# Shaping a minibinder against a DUF1476 protein

The binder covers a mostly helical surface on a DUF1476 domain-containing protein from Rhodospirillales. Two phenylalanines and a valine form a nonpolar patch there, bordered by lysine, arginine, glutamine and acidic side chains. The 66-residue minibinder meets this surface with its second and third helices and nearby loops.

Target sequence: MSNSFNDREKAFESKFSHDQETDFKINARRNKLLGLWAAGKLGLSDDEADAYAQEVVKADFEEVGHDDVVRKVLADFTEKGIDISKHLIETELLKLTAVAREQVVSKE

Starting binder sequence: SELEELKELAKIFRQVDDDADLLTGSYAAIEAEEEGENTPKLQRKVKEIMQILKKRIKEKIKKLNQ

Predicted starting complex, target first:
């Protein structure tokens, strides 16, 4: 009983942890890709673009809500006078979610 | 504290595995917490990240001992 229960619990926990890891990696990569895309629009250098992308990844942790990274990118575009709409940013995020998923899953 | 544990886990993880996606997200969470962000979302994510890093470190150490 105890060993059989432990085996089923460990199998569930291992699968749950793997799915959680995959989702975490897809999220991090997607946000990094969005940040690099936005950095291009902002005219940042390669080093500045990497730092900016990390700030976009961090934005996903800093606010409550499902559009934290979109809000950050939109605010940064608005500050620089770049006329790119929230909807266009959301569309790019959706596209980059699929790209990130493919890239993360293919490396597994 | 959980922040100090996350920092130590990320340090160890970088030495044994260095998965770029995990490190990118881990460092972002560390930076957010160091800057004083203290939302339930961040707290939940830190716990999730630590679970992931612990599992990967354990797996890598086991493989190295084989």
């Amino acid at each position: 009983m105890s060993n059989s229960f432990n085996d089923r619990e460990k199998a569930f926990e291992s699968k749950f942890s793997h799915d959680q890891e995959t989702d975490f990696k897809i999220n991090a990569r997607r946000n990094k890709l969005l940040g690099l895309w936005a950095a291009g629009k902002l005219g940042l250098s390669d080093d500045e673009a990497d730092a900016y992308a990390q700030e976009v990844v961090k934005a996903d942790f800093e606010e409550v809500g499902h559009d934290d990274v979109v809000r950050k990118v939109l605010a940064d575009f608005t500050e620089k006078g770049i006329d790119i709409s929230k909807h266009l940013i959301e569309t790019e995020l959706l596209k980059l979610t699929a790209v990130a998923r493919e890239q993360v899953v293919s490396k597994e | 504290s959980e922040l100090e544990e996350l920092k130590e886990l990320a340090k160890i993880f970088r030495q044994v595995d260095d998965d770029a996606d995990l490190l990118t997200g881990s460092y972002a969470a560390i930076e957010a917490e160091e800057e004083g962000e203290n939302t339930p979302k961040l707290q939940r994510k830190v716990k999730e990240i630590m679970q992931i890093l612990k599992k990967r470190i354990k797996e890598k150490i086991k493989k190295l001992n084989q």

Every structure and outcome here comes from computation, and none from measurement. Each candidate carries several mutations and is compared with the template, the best design up to that point. Mutations always refer to the binder.

## Around the target's F61 and K58

The first candidate is E37P/L42F/I52R. In the template, E37 lies against the target's E62, L42 against its F61, and I52 against its E21 and F24. The predicted consequence is greatly weakened binding. No reliable pose emerges, so new contacts cannot be read. Arginine may be a poor substitute for isoleucine beside an aromatic ring, but the proline or the bulkier phenylalanine could equally be responsible.

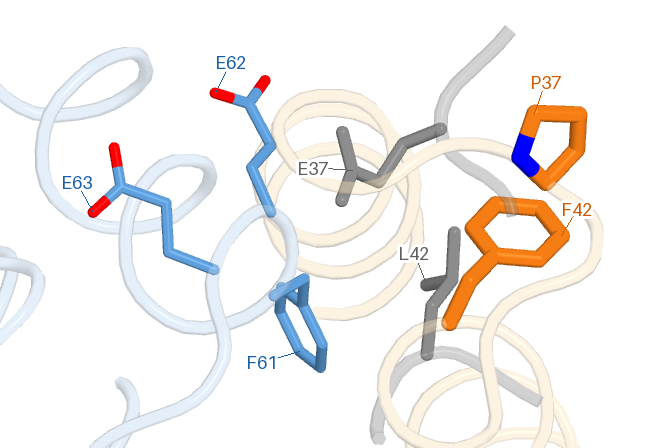
E37P and L42F overlaid on the template's pose near the target's F61, E62 and E63, with old side chains in gray, new ones in orange and target residues in blue. Each close-up shows one of several predicted models, with close polar atoms joined by dashes; some don't hold up in repeat predictions, and the text doesn't count them.

A32W/L42I changes an alanine that touches the target's K58 and the leuc ine beside its F61. Our calculations indicate that the pair strongly disfavors complex formation. The binder has no dependable placement. Tryptophan may need more room than the alanine site offers, and isoleucine, which branches closer to the backbone than leucine, may fit differently.

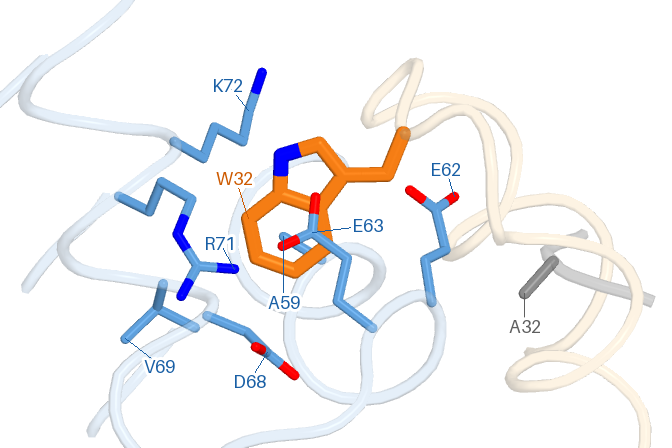
A32W overlaid on the template's pose, with target residues including A59, E62, E63 and D68.

In E35Q/I49D, the original E35 forms a salt bridge with the target's K58, while I49 contacts its F24 and F61. Predicted binding by this variant trails the template's by a wide margin, and the pose is uncertain. Glutamine cannot keep the ion pair, and aspartate would put a charge against aromatic rings, where shedding water is costly. Either could account for the loss.

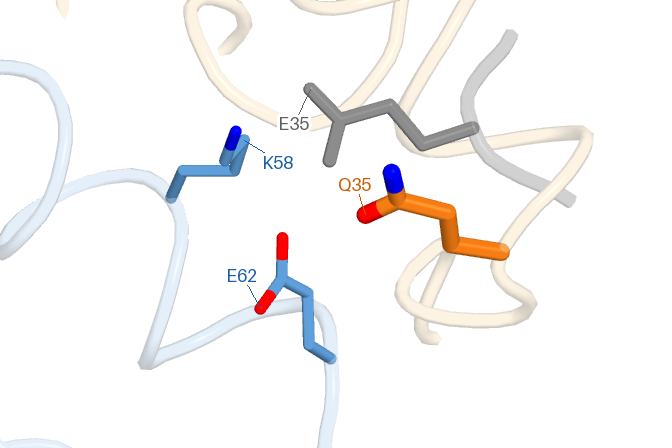
E35Q overlaid on the template's pose beside the target's K58 and E62.

D19V/E35D/K41R alters a set of polar contacts. D19 pairs with the target's K25, E35 pairs with its K58, and K41 hydrogen-bonds to the backbone of its D60 and E63. For complex formation, the computed result is a large loss, with no trustworthy pose. Valine removes a charge. The other mutations conserve charge but change reach and shape, which may matter just as much.

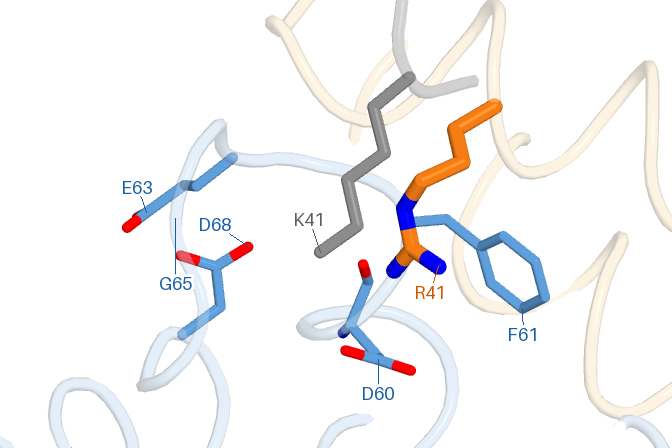
K41R overlaid on the template's pose, with target residues including D60, F61 and E63.

## The polar border

Next comes D21Y/A32Q/I52T. The binder's D21 rests against the target's K25 and R29, forming a salt bridge with the latter. A32 touches the target's K58, and I52 its E21 and F24. The predicted effect on binding is strongly negative. The complex cannot be modelled with confidence, but a missing ion pair and reduced nonpolar cover for the target's F24 are plausible causes.

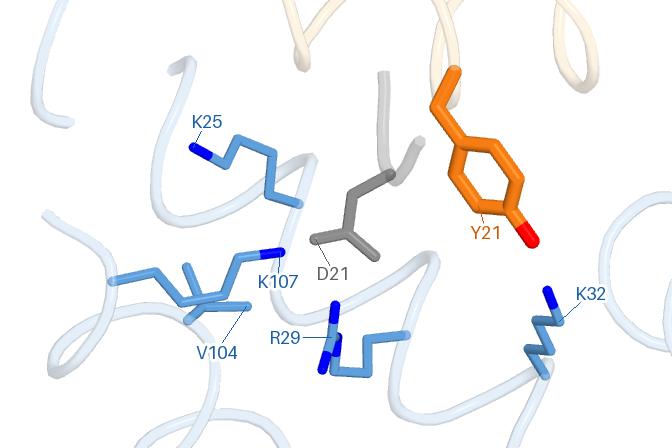
D21Y overlaid on the template's pose, with target residues including K25, R29 and K32.

E37L/E48W replaces two glutamates, one against the target's E62 and one grazing its Q20. The modelled consequence is roughly preserved binding. L37 reaches the target's F61 as well as E62, and W48 settles against its Q20. Elsewhere, the binder's E31 gains a salt bridge to the target's K58 and the binder's T39 hydrogen-bonds to the backbone of the target's F61, while I49 loses touch with that residue. These peripheral sites seem to tolerate nonpolar side chains, but the added contacts bring no clear benefit, and the template is unchanged.

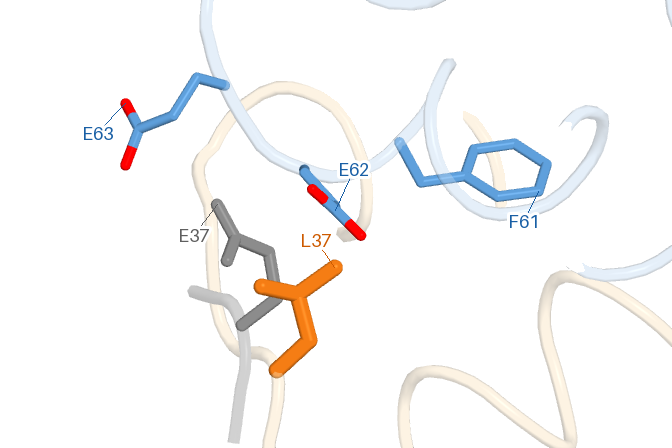
E37L beside the target's F61, E62 and E63.

A28V/E35M/E48S involves an alanine nestled among the target's V57, K58 and F61, the glutamate paired with its K58, and the glutamate near its Q20. Our calculations indicate that this combination heavily disfavors the complex, leaving no convincing pose. Valine may crowd the closely surrounded alanine site, and methionine cannot form a salt bridge.

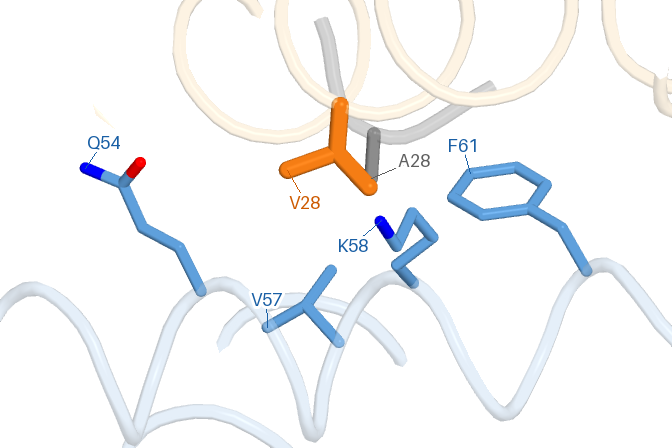
A28V among the target's Q54, V57, K58 and F61.

D19P/L42K/E48K revisits the aspartate paired with the target's K25, the leucine on its F61 and the glutamate skirting its Q20. Predicted binding falls far short of the template's, and the binder's position is unresolved. The set removes an ion pair, constrains a loop and brings a charge to a nonpolar contact, so there are several possible explanations.

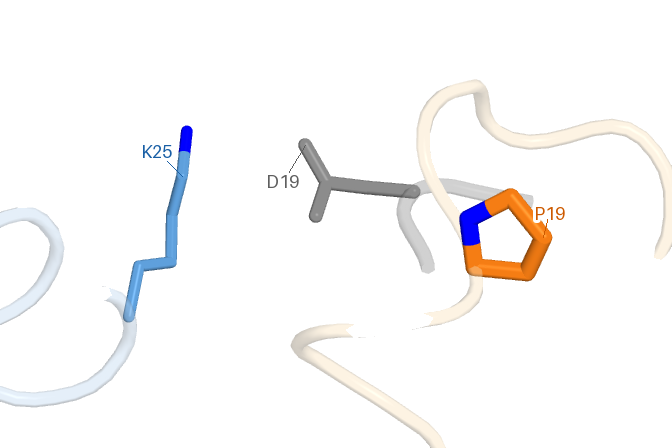
D19P overlaid on the template's pose next to the target's K25.

## The face of the binder's second helix

In L22I/S26A, the original leucine contacts the target's E21, F24 and K25, and the serine only brushes its F24. The computed result for complex formation is a gain, and this candidate becomes the template. I22 touches the target's K25, A26 still barely reaches its F24, and the binder's K55 gains a salt bridge with the target's E21. The direct contacts of the mutated residues do not explain the improvement. Alanine's preference for helices or the new ion pair may contribute, but neither mutation is tested alone.

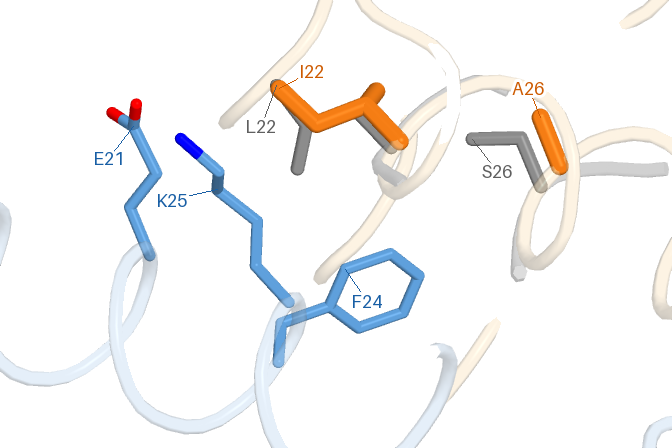
L22I and S26A with the target's E21, F24 and K25.

D21Q/T24W/E31D is built on this new template. D21 pairs with the target's R29, while T24 touches its V57 and hydrogen-bonds through the backbone to its Q54. E31 sits near a like charge, the target's E55. The predicted effect on binding is sharply negative, with no credible pose. Glutamine gives up the salt bridge, tryptophan may be too large, and aspartate retains the negative charge.

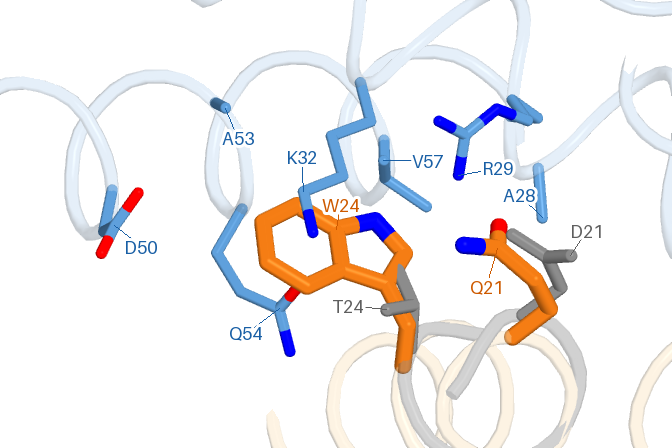
T24W and D21Q, with target residues including R29, K32, Q54 and V57.

I22A/P40H changes the isoleucine against the target's K25 and a proline with no steady target contact. The expected consequence is much weaker binding. No pose is secure enough to interpret. Alanine may leave a gap where leucine or isoleucine fills space, although the proline could also matter indirectly by shaping the start of the binder's third helix.

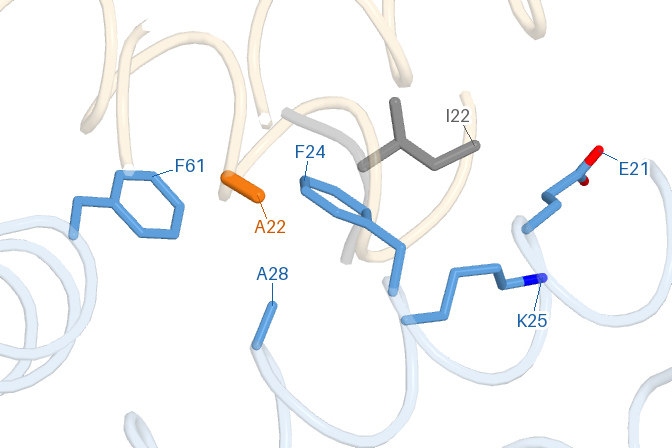
I22A overlaid on the template's pose, with target residues including E21, F24 and K25.

T24L/E35N/E48Q alters the threonine at the target's Q54 and V57, the glutamate paired with its K58, and E48, which now lies against its Q20. Our calculations indicate that complex formation is strongly disfavored. L24 contacts the target's A28, K32 and V57, but the hydrogen bond to Q54 is gone. N35 scarcely reaches the target's K58, although the binder's E31 now touches it, and Q48 shifts to the target's F24. The extra packing apparently fails to make up for the lost hydrogen bond and salt bridge.

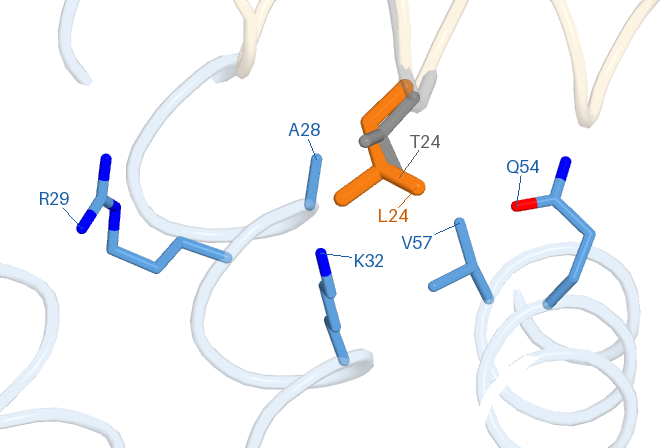
T24L, with target residues including A28, K32, Q54 and V57.

## The aromatic patch and its rim

In G25R/A28I/K41A, the glycine lightly touches the target's F24, A28 and F61, and the alanine sits among its V57, K58 and F61. K41 makes a salt bridge and a hydrogen bond with the target's D60 and lies against its F61 and E63. Modelled binding is far below the template's, with no well-defined pose. Enlarging two small residues may hold the helices apart, while trimming the lysine removes a polar anchor.

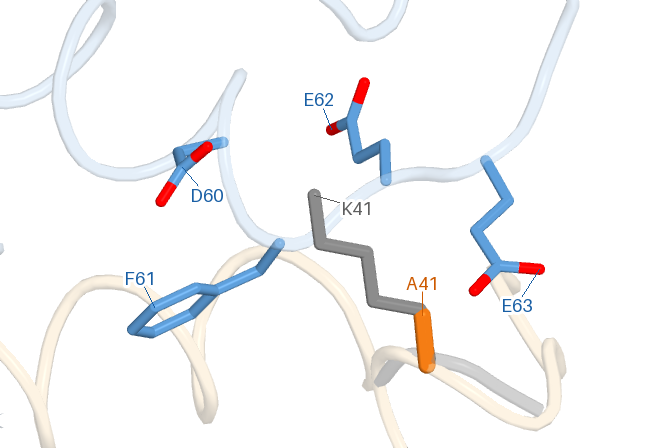
K41A overlaid on the template's pose beside the target's D60, F61, E62 and E63.

A29I/E31M/K55R changes an alanine touching the target's F61, the glutamate near its E55 and the lysine paired with its E21. The predicted outcome is a gain in complex formation, and all three mutations enter the template. I29 spans the target's F24 and F61, M31 lies along its Q54 and K58, and R55 keeps the salt bridge. Fuller coverage of the aromatic patch and relief of charge repulsion are both reasonable explanations, though their shares cannot be separated.

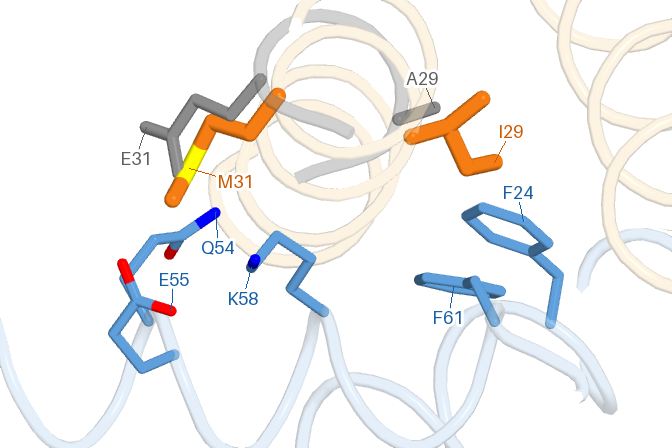
E31M and A29I with the target's F24, Q54, E55, K58 and F61.

M31K/E48I replaces that methionine, in contact with the target's Q54 and K58, and the glutamate now touching its Q20 and F24. The computed effect on binding is about neutral, so the template stays. K31 retains contact with the target's K58 and I48 with its Q20. The binder's E37 moves off the like-charged E62 of the target, and K41 loses its salt bridge to the target's D60. Methionine thus seems dispensable here, perhaps because lysine also offers a long chain without a negative charge.

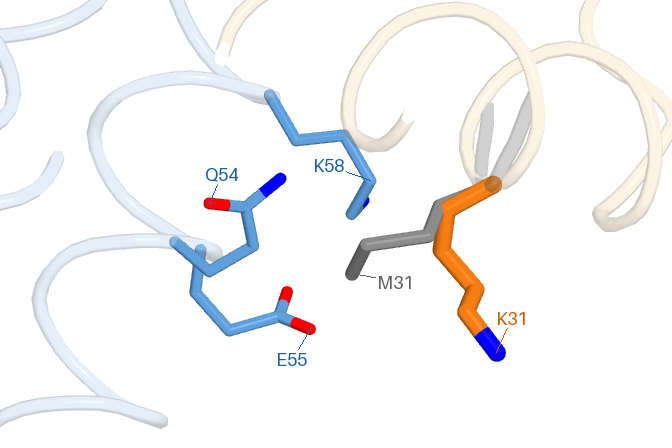
M31K beside the target's Q54, E55 and K58.

D21N/A28V/E48N changes the aspartate paired with the target's R29, the alanine among its V57, K58 and F61, and the glutamate at its Q20 and F24. The predicted consequence is severely weakened binding, without a reliable pose. Asparagine resembles aspartate in size but lacks its charge, and valine may again crowd position 28.

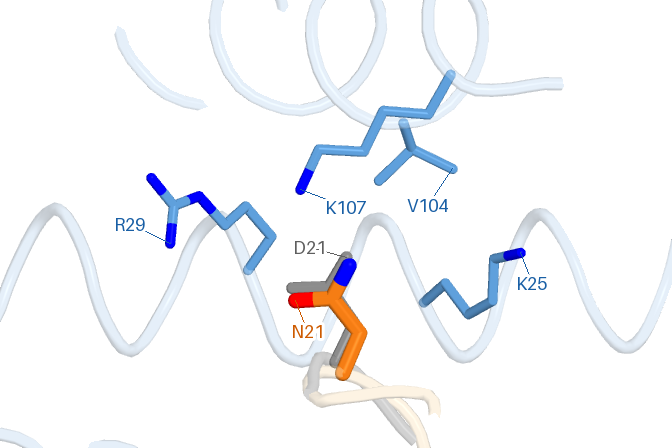
D21N, with target residues including K25 and R29.

## What the target's surface asks of a binder

The best design overall carries L22I/S26A/A29I/E31M/K55R. It is predicted to bind better than the starting design, and its interface is modelled with confidence.

Final binder sequence: SELEELKELAKIFRQVDDDADILTGAYAIIMAEEEGENTPKLQRKVKEIMQILKRRIKEKIKKLNQ

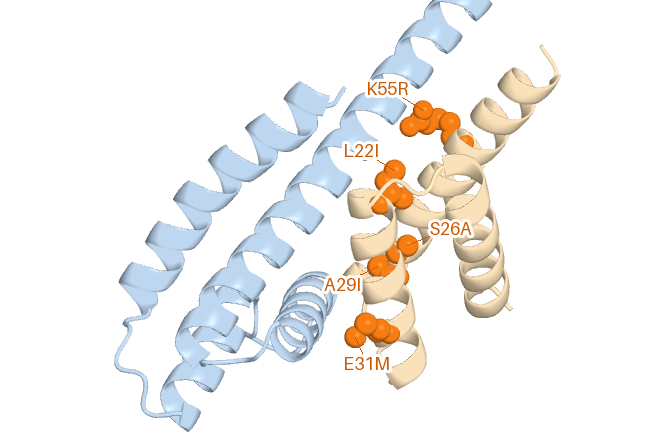
The final complex, with the target in pale blue, the binder in pale orange and side chains that differ from the start as orange spheres.

The predictions favor nonpolar cover for the target's F24 and F61, supplied in the final design by the binder's I29, I49 and I52 and the long chains of K41 and K45. They also favor keeping L42 and a branched nonpolar side chain at binder position 22. Close to the target's V57 and K58, the binder's T24, A28 and A32 appear best left compact, as does G25.

Around this center, the predictions favor complementary charges: the binder's D19 and D21 for the target's K25 and R29, E35 for its K58, K41 for its D60, and R55 and R56 for its E21. Binder position 31 appears to suit a long, non-acidic side chain, while positions 37 and 48 can accept nonpolar ones without evident gain.

Since mutations are always tested together, these preferences remain inferences. The changes to avoid are those that recur in candidates with poor predicted binding: enlarging the binder's small contact residues, placing polar groups in its nonpolar cover, and removing or shortening the acids that meet the target's basic rim.